The target is an HNH endonuclease from Bacteroides.

Target sequence: MKVKNINGPENYYYPKGCKSWIEFWEKKKKPIQLVINCPACNTTIRQDKVEAAHVHKAEGKDNAEYIVPVCEHCSTRDSIYSVKDSLLLAVPE

Starting nanobody, numbered sequentially along the chain: QVQLQESGGGLVQAGGSLRLSCAASGSTDYIFSMGWYRQAPGKQREFVAISHRPYIGYAGSVKGRFTISRDNAKNTVYLQMNSLEPEDTAVYYCNVITRDGRYWGQGTQVTVSA

All structures and effects on binding here are computed, not measured.

## Variant 1

The binder's Phe32 (CDR1) packs on the target's Ile6 and His56. In CDR3, Arg99 hydrogen-bonds to the target's His56, Lys57, Asp62 and Asn63, while Arg102 grazes Asn7 and Gly8. Does Phe32Arg + Arg99Phe + Arg102Thr sacrifice predicted binding strength?

Yes, heavily, and no reliable complex emerges. Losing a hydrophobic contact or arginine's hydrogen bonds could each explain it. The starting design remains the current lead.

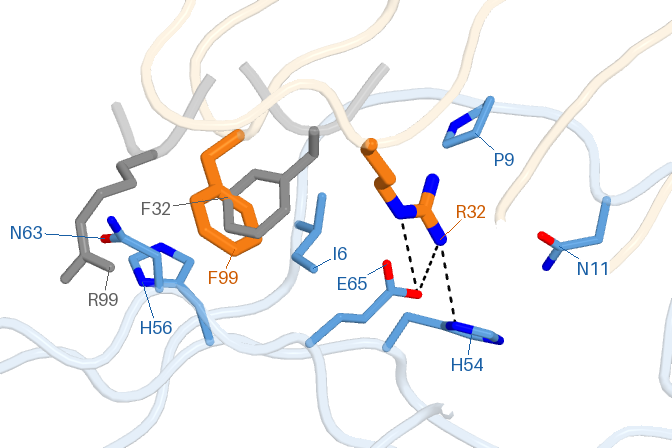
Arg99Phe and Phe32Arg near the target's Ile6, His56 and Asn63, with old side chains gray, new ones orange and target residues blue. In every panel, a dashed line is a polar contact in that particular model; only those that persist from model to model count as bonds in the text.

## Variant 2

The binder's Tyr30 (CDR1), Pro54 (CDR2) and Ile97 (CDR3) touch the target's Asn63, Glu93 and Ile6, respectively. Does Tyr30Met + Pro54Tyr + Ile97Ser send predicted binding up, down or nowhere?

Far down, with no trustworthy pose. Serine may be too small and polar to cover Ile6, but all three loops change together, so blame cannot be assigned.

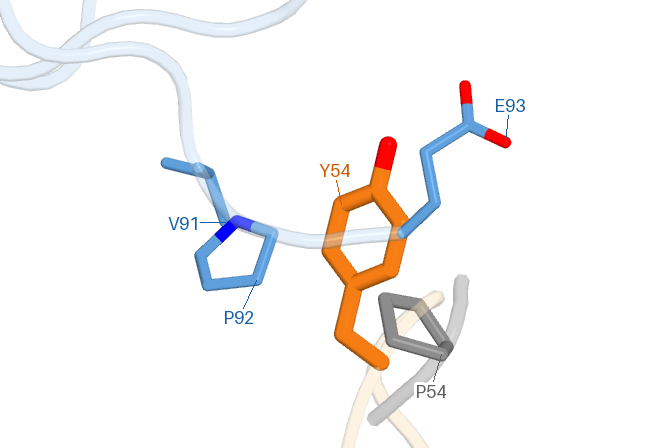
Pro54Tyr beside the target's Val91, Pro92 and Glu93.

## Variant 3

His52 in CDR2 rests against the target's Tyr13 and Glu65 and hydrogen-bonds to the latter. Is His52Leu predicted to be a stronger binder, a weaker one, or unchanged?

Much weaker, and its placement becomes uncertain. Leucine offers similar bulk but no hydrogen-bond donor, probably leaving Glu65's carboxylate without a partner.

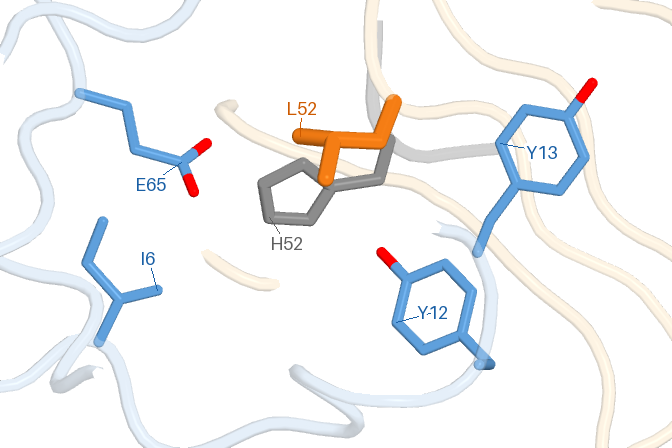
His52Leu near the target's Tyr13 and Glu65.

## Variant 4

Tyr55 in CDR2 lies against the target's Tyr13, Trp21 and Val91. Does Tyr55Asp compromise predicted recognition of the target?

Yes, severely; no convincing arrangement is found. A short, charged side chain is likely a poor substitute for a ring on this aromatic, hydrophobic patch.

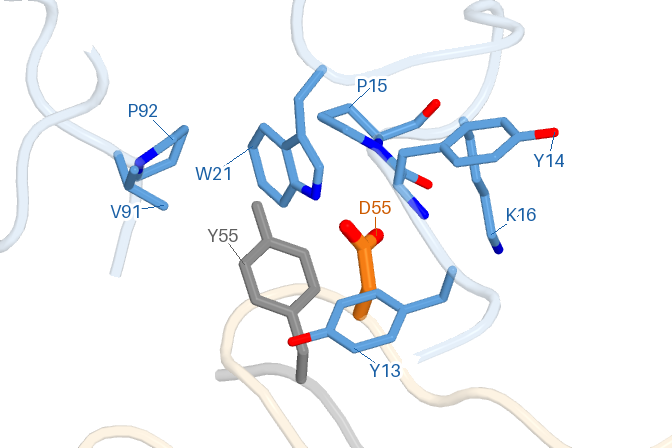
Tyr55Asp near the target's Tyr13, Trp21 and Val91.

## Variant 5

The binder's Phe32 contacts the target's Ile6 and His56, Pro54 meets Glu93, and Arg102 brushes Asn7 and Gly8. Is binding expected to get worse or better with Phe32Ile + Pro54Leu + Arg102Ser?

Much worse, most likely, with no dependable pose. Isoleucine may not replace a flat ring despite being hydrophobic, though either companion mutation could be responsible.

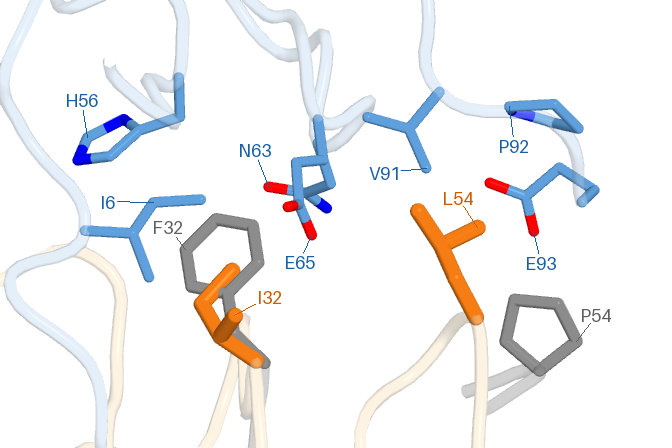
Pro54Leu and Phe32Ile, overlaid on the earlier design's pose, near the target's Ile6, His56 and Glu93.

## Variant 6

The binder's Ser33 (CDR1) and Asn95 (CDR3) make no steady target contact, whereas Tyr55 covers the patch around the target's Trp21. Is Ser33Asn + Tyr55Asp + Asn95Ile deleterious to predicted binding?

Yes, strongly, and the complex is again poorly defined. Tyr55Asp alone does as much, so this says little about the other two mutations.

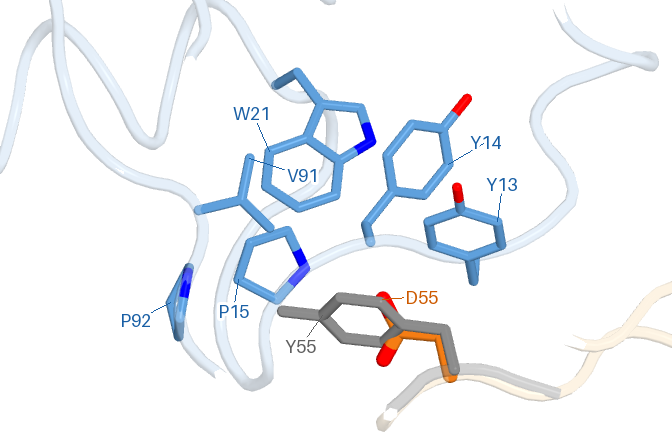
Tyr55Asp, overlaid on the earlier design's pose, near the target's Tyr13, Trp21 and Val91.

## Variant 7

The binder's His52 touches the target's Tyr13 and hydrogen-bonds to Glu65. Does His52Val cost predicted binding strength?

Yes, a great deal, leaving no credible pose. Valine, like leucine, cannot hydrogen-bond through its side chain, which suggests that this site needs polarity.

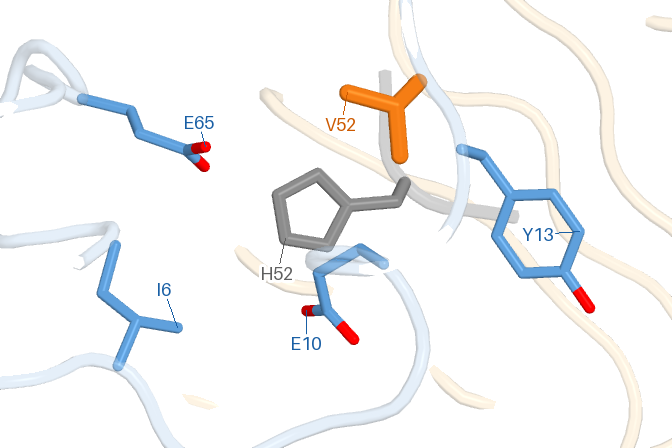
His52Val near the target's Ile6, Tyr13 and Glu65.

## Variant 8

Ile97 in CDR3 sits against the target's Ile6. Up, down or flat: how does Ile97Trp affect computed binding?

Sharply down, without a settled pose. Tryptophan is hydrophobic too, but its large rigid ring may not fit beside Ile6.

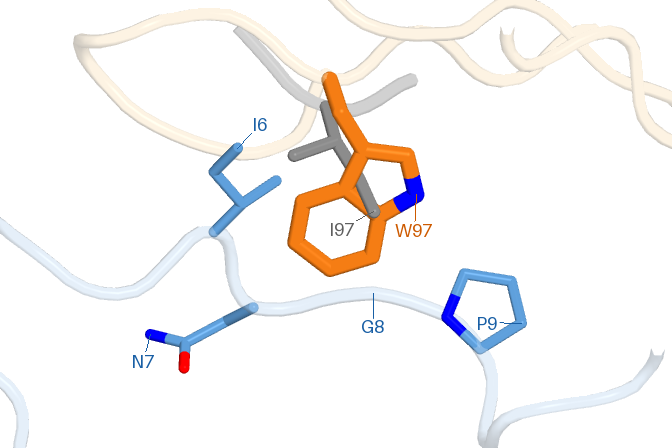
Ile97Trp beside the target's Ile6, Asn7, Gly8 and Pro9.

## Variant 9

Arg102 in CDR3 only skims the target's Asn7 and Gly8. Which bin does Arg102Lys belong in: predicted stronger, weaker or no change?

Stronger, and it becomes the current lead. Lys102 packs on Asn7 and hydrogen-bonds to its backbone, while the binder's Arg99 gains a bond to the target's Gly60 backbone. Lysine keeps the positive charge, and its smaller tip perhaps fits this loop better.

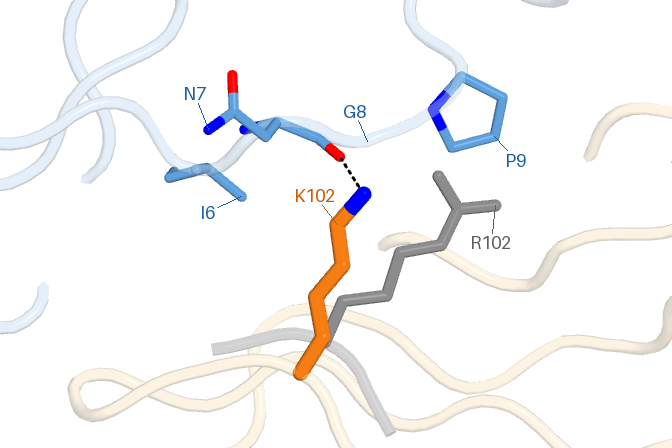
Arg102Lys beside the target's Asn7 and Gly8.

## Variant 10

In the current lead, His52 packs on and hydrogen-bonds to the target's Tyr13 and Glu65. Does His52Arg compromise modelled recognition?

No, recognition is about the same, so the mutation is not kept. Arg52 retains the Tyr13 bond, forms a salt bridge with Glu65, and reaches the target's Ile6 and Asn7 backbone. The binder's Lys102 loses its hold on Asn7, however, so gains and losses may cancel.

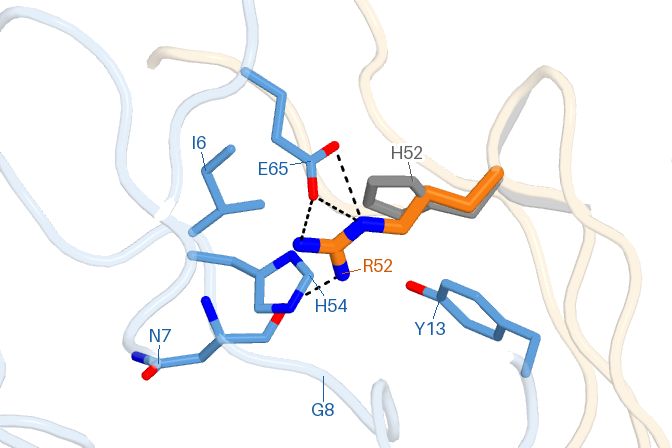
His52Arg among the target's Ile6, Asn7, Tyr13 and Glu65.

## Variant 11

With Lys102 in place, the binder's His52 still bonds to the target's Tyr13 and Glu65. Does predicted binding get worse or better with His52Val in this background?

Far worse, most likely, with no reliable placement. Lys102 apparently cannot make up for the missing polar side chain.

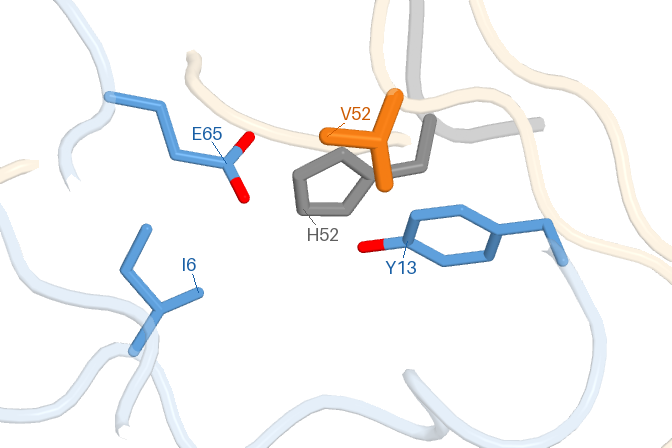
His52Val near the target's Ile6, Tyr13 and Glu65.

## Variant 12

Ile56 in CDR2 has only glancing contact with the target's Tyr12 and Tyr13. Is Ile56Val deleterious to predicted binding?

No, it is roughly neutral, and is not carried forward. Valine is just as peripheral, which probably explains the tolerance. Packing between the binder's Ile97 and the target's Ile6 drops out without evident cost.

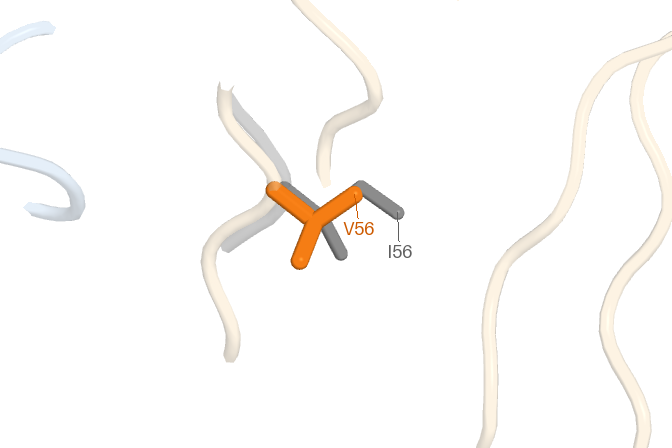
Ile56Val, with no target residue close enough to be drawn.

## Variant 13

The binder's Tyr30 touches the target's Asn63, Tyr58 (CDR2) grazes Tyr12, and Lys102 bonds to Asn7. Does Tyr30His + Tyr58Gly + Lys102Tyr sacrifice expected binding strength?

Yes, badly, and no clear complex forms in the prediction. Losing lysine's charge may contribute, as may a loosening of CDR2 by glycine, but neither is isolated.

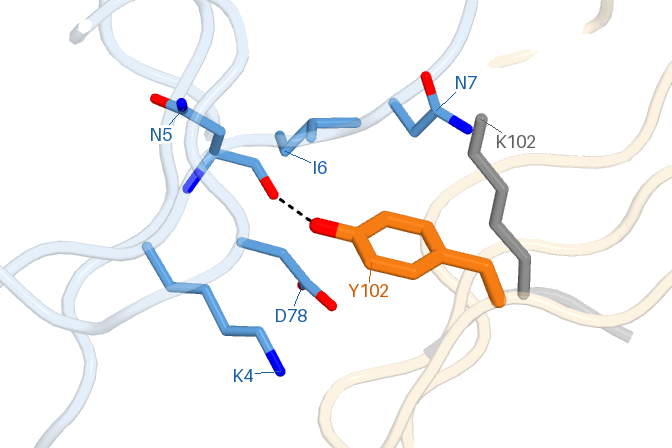
Lys102Tyr near the target's Lys4, Ile6 and Asn7.

## Variant 14

The binder's Tyr55 covers the target's Tyr13, Trp21 and Val91, Tyr58 brushes Tyr12, and Arg99 bonds along the stretch from His56 to Asn63. Is predicted binding up, down or flat with Tyr55Trp + Tyr58His + Arg99Glu?

Far down, with an uncertain pose. Glutamate cannot donate hydrogen bonds to backbone carbonyls and may be repelled by the target's Asp62. That makes it a plausible culprit, although the ring swaps could also matter.

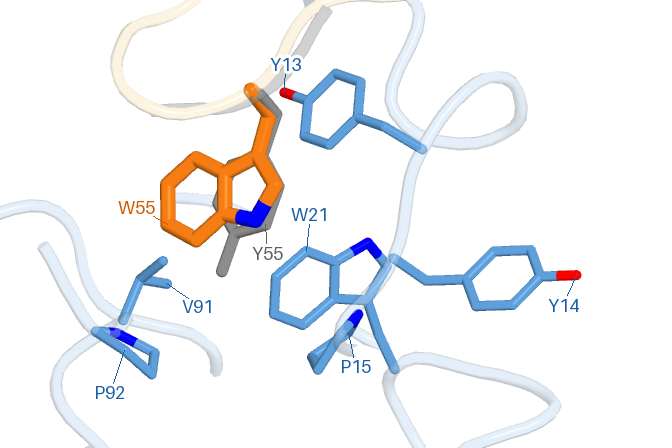
Tyr55Trp, overlaid on the earlier design's pose, near the target's Tyr13, Trp21 and Val91.

## Variant 15

The binder's His52 bonds to the target's Tyr13 and Glu65, Arg99 to the loop around Asp62, and Lys102 to Asn7. Should His52Tyr + Arg99Lys + Lys102Ser be sorted as predicted stronger, weaker or unchanged?

Much weaker, with no dependable arrangement. Lysine may be unable to copy arginine's fan of hydrogen bonds, but the other mutations disturb polar contacts too.

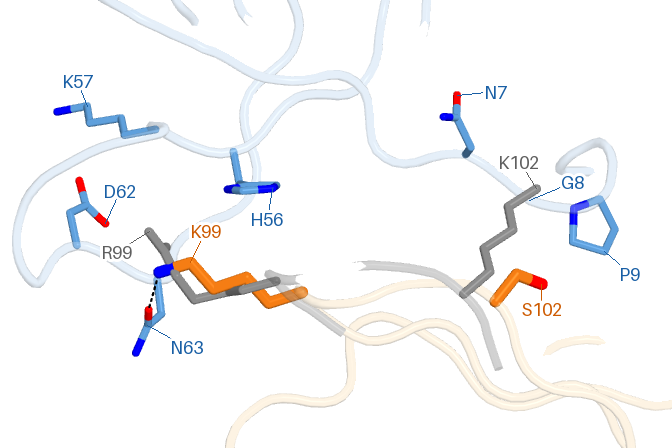
Arg99Lys and Lys102Ser near the target's Asn7, His56, Asp62 and Asn63.

## Variant 16

The binder's Tyr30 packs on the target's Asn63, Phe32 on Ile6 and His56, and Tyr55 on Tyr13, Trp21 and Val91. Does Tyr30Asn + Phe32Tyr + Tyr55Arg compromise predicted recognition?

Yes, greatly, and the binder has no well-defined position. Charge at 55 may again suit the hydrophobic patch poorly, though the CDR1 mutations cannot be excluded.

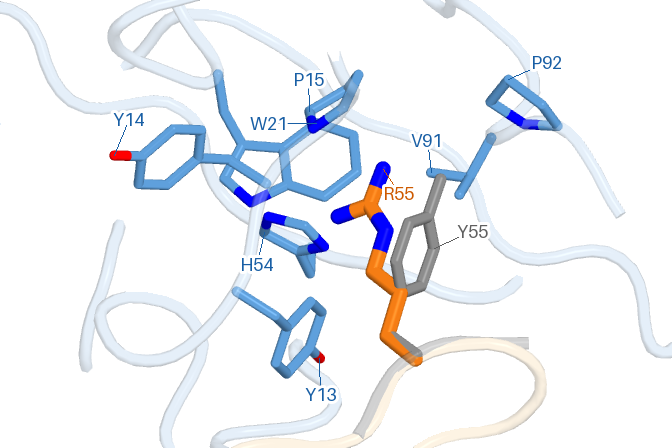
Tyr55Arg, overlaid on the earlier design's pose, near the target's Tyr13, Trp21 and Val91.

## Variant 17

In CDR2, His52 bonds to the target's Tyr13 and Glu65, while Gly57 and Ala59 scarcely reach Tyr12. Is binding expected to get worse or better with His52Arg + Gly57Ala + Ala59Ile?

Better, most likely, and this becomes the current lead. Arg52 forms salt bridges with the target's Glu10 and Glu65, packs on Ile6, and bonds to Tyr13 and the Asn7 backbone. Ala57 packs on Tyr12 and Tyr13. The binder's Ile59 makes no steady contact, and Lys102 lets go of Asn7.

Because His52Arg alone is neutral, the gain seems to need at least one companion mutation. Alanine's methyl group may fill space by the tyrosines or help position the arginine.

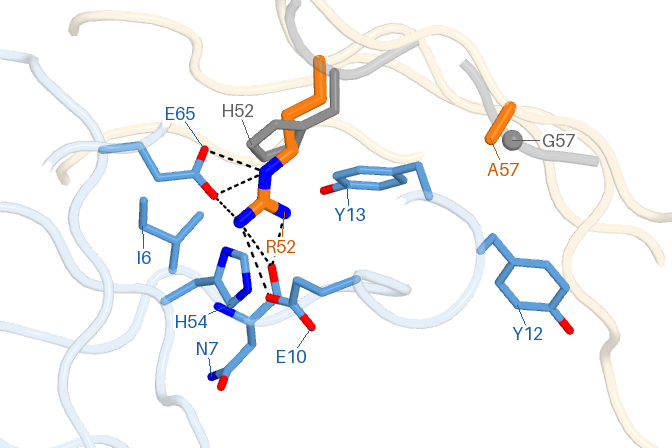
His52Arg and Gly57Ala among the target's Glu10, Tyr12, Tyr13 and Glu65.

## Variant 18

The binder's Asp29 (CDR1) and Arg53 (CDR2) have no steady target contact, and Pro54 now rests on the target's Pro92 and Glu93. Is Asp29Ser + Arg53Gly + Pro54Lys deleterious to predicted binding?

No, it is advantageous, and all three mutations enter the current lead. Lys54 touches the same residues as proline, while Ser29 and Gly53 stay out of contact, so the contacts do not explain the gain. A more flexible CDR2 or a positive charge near Glu93 might help.

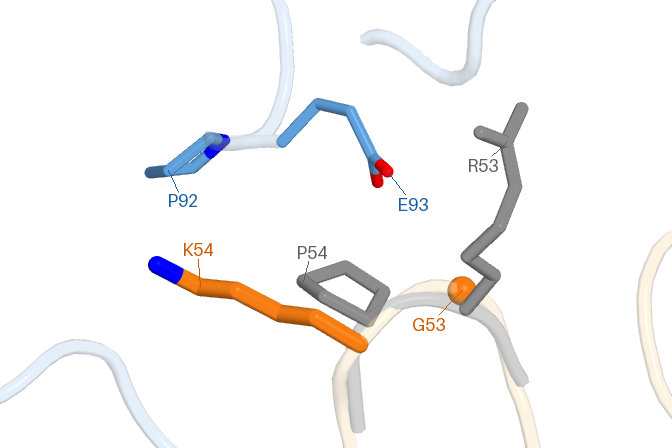
Pro54Lys and Arg53Gly near the target's Pro92 and Glu93.

## Variant 19

The binder's Tyr30 packs on the target's Asn63, and Gly53 makes no steady contact. Arg99 lies on the target's His56 and bonds to Asn63 and the backbones of Lys57 and Asp62. Does Tyr30Leu + Gly53Arg + Arg99His sacrifice predicted binding strength?

Yes, substantially. Leu30 shifts to the target's Asp62, and Arg53 gains a salt bridge to Glu93 and a bond to the Asn63 backbone. The binder's Ile31 and Phe32 also reach Asn63. However, His99 keeps only the His56 packing, and Arg52 loses the target's Ile6, Asn7 and Glu10. The new contacts probably cannot repay those losses, so the variant is dropped.

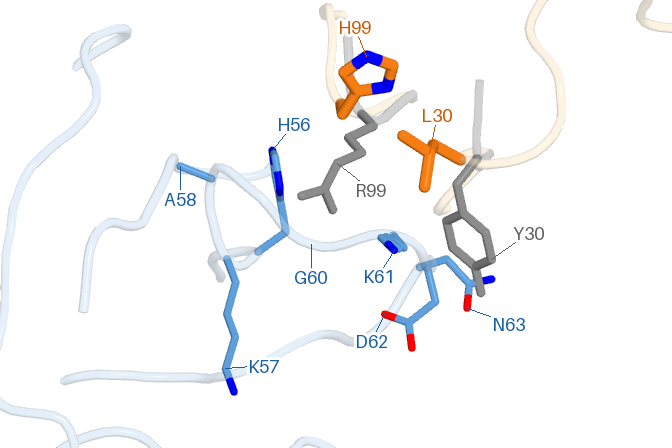
Arg99His and Tyr30Leu near the target's His56, Lys57, Asp62 and Asn63.

## What the target wants

The best design overall is variant 18, carrying Asp29Ser + His52Arg + Arg53Gly + Pro54Lys + Gly57Ala + Ala59Ile + Arg102Lys. It is predicted to bind far better than the start, with a confidently modelled interface.

Final sequence: QVQLQESGGGLVQAGGSLRLSCAASGSTSYIFSMGWYRQAPGKQREFVAISRGKYIAYIGSVKGRFTISRDNAKNTVYLQMNSLEPEDTAVYYCNVITRDGKYWGQGTQVTVSA

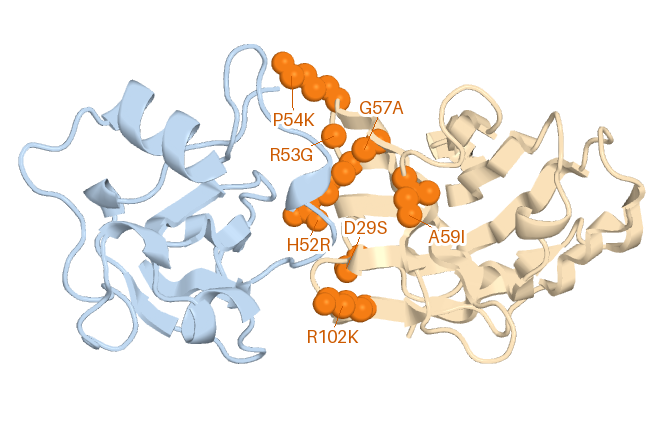
The final complex, with the target pale blue, the binder pale orange and side chains that differ from the start as orange spheres.

The predictions favor a hydrogen-bond donor at binder position 52, facing the target's Tyr13 and Glu65. Histidine serves, and arginine also reaches Glu10 when accompanied by Ala57 and Ile59. They favor tyrosine at 55 against the target's Tyr13 and Trp21, and a moderately sized hydrophobic residue at 97 beside Ile6.

Arg99, bonding to the target's Lys57, Asp62 and Asn63, also looks worth keeping, as do Tyr30 and Phe32, although these are only ever changed in combination. The binder's Phe47, Ile50 and Ala57 supply packing around the target's Pro9, Tyr12 and Tyr13. Lysine is favored at 102, though its Asn7 contact does not persist, and is accommodated at 54 alongside Ser29 and Gly53.

The clearest things to avoid, by these predictions, are aliphatic residues at 52, aspartate at 55 and tryptophan at 97. Combinations that replace several contacting side chains at once mostly fare poorly as well.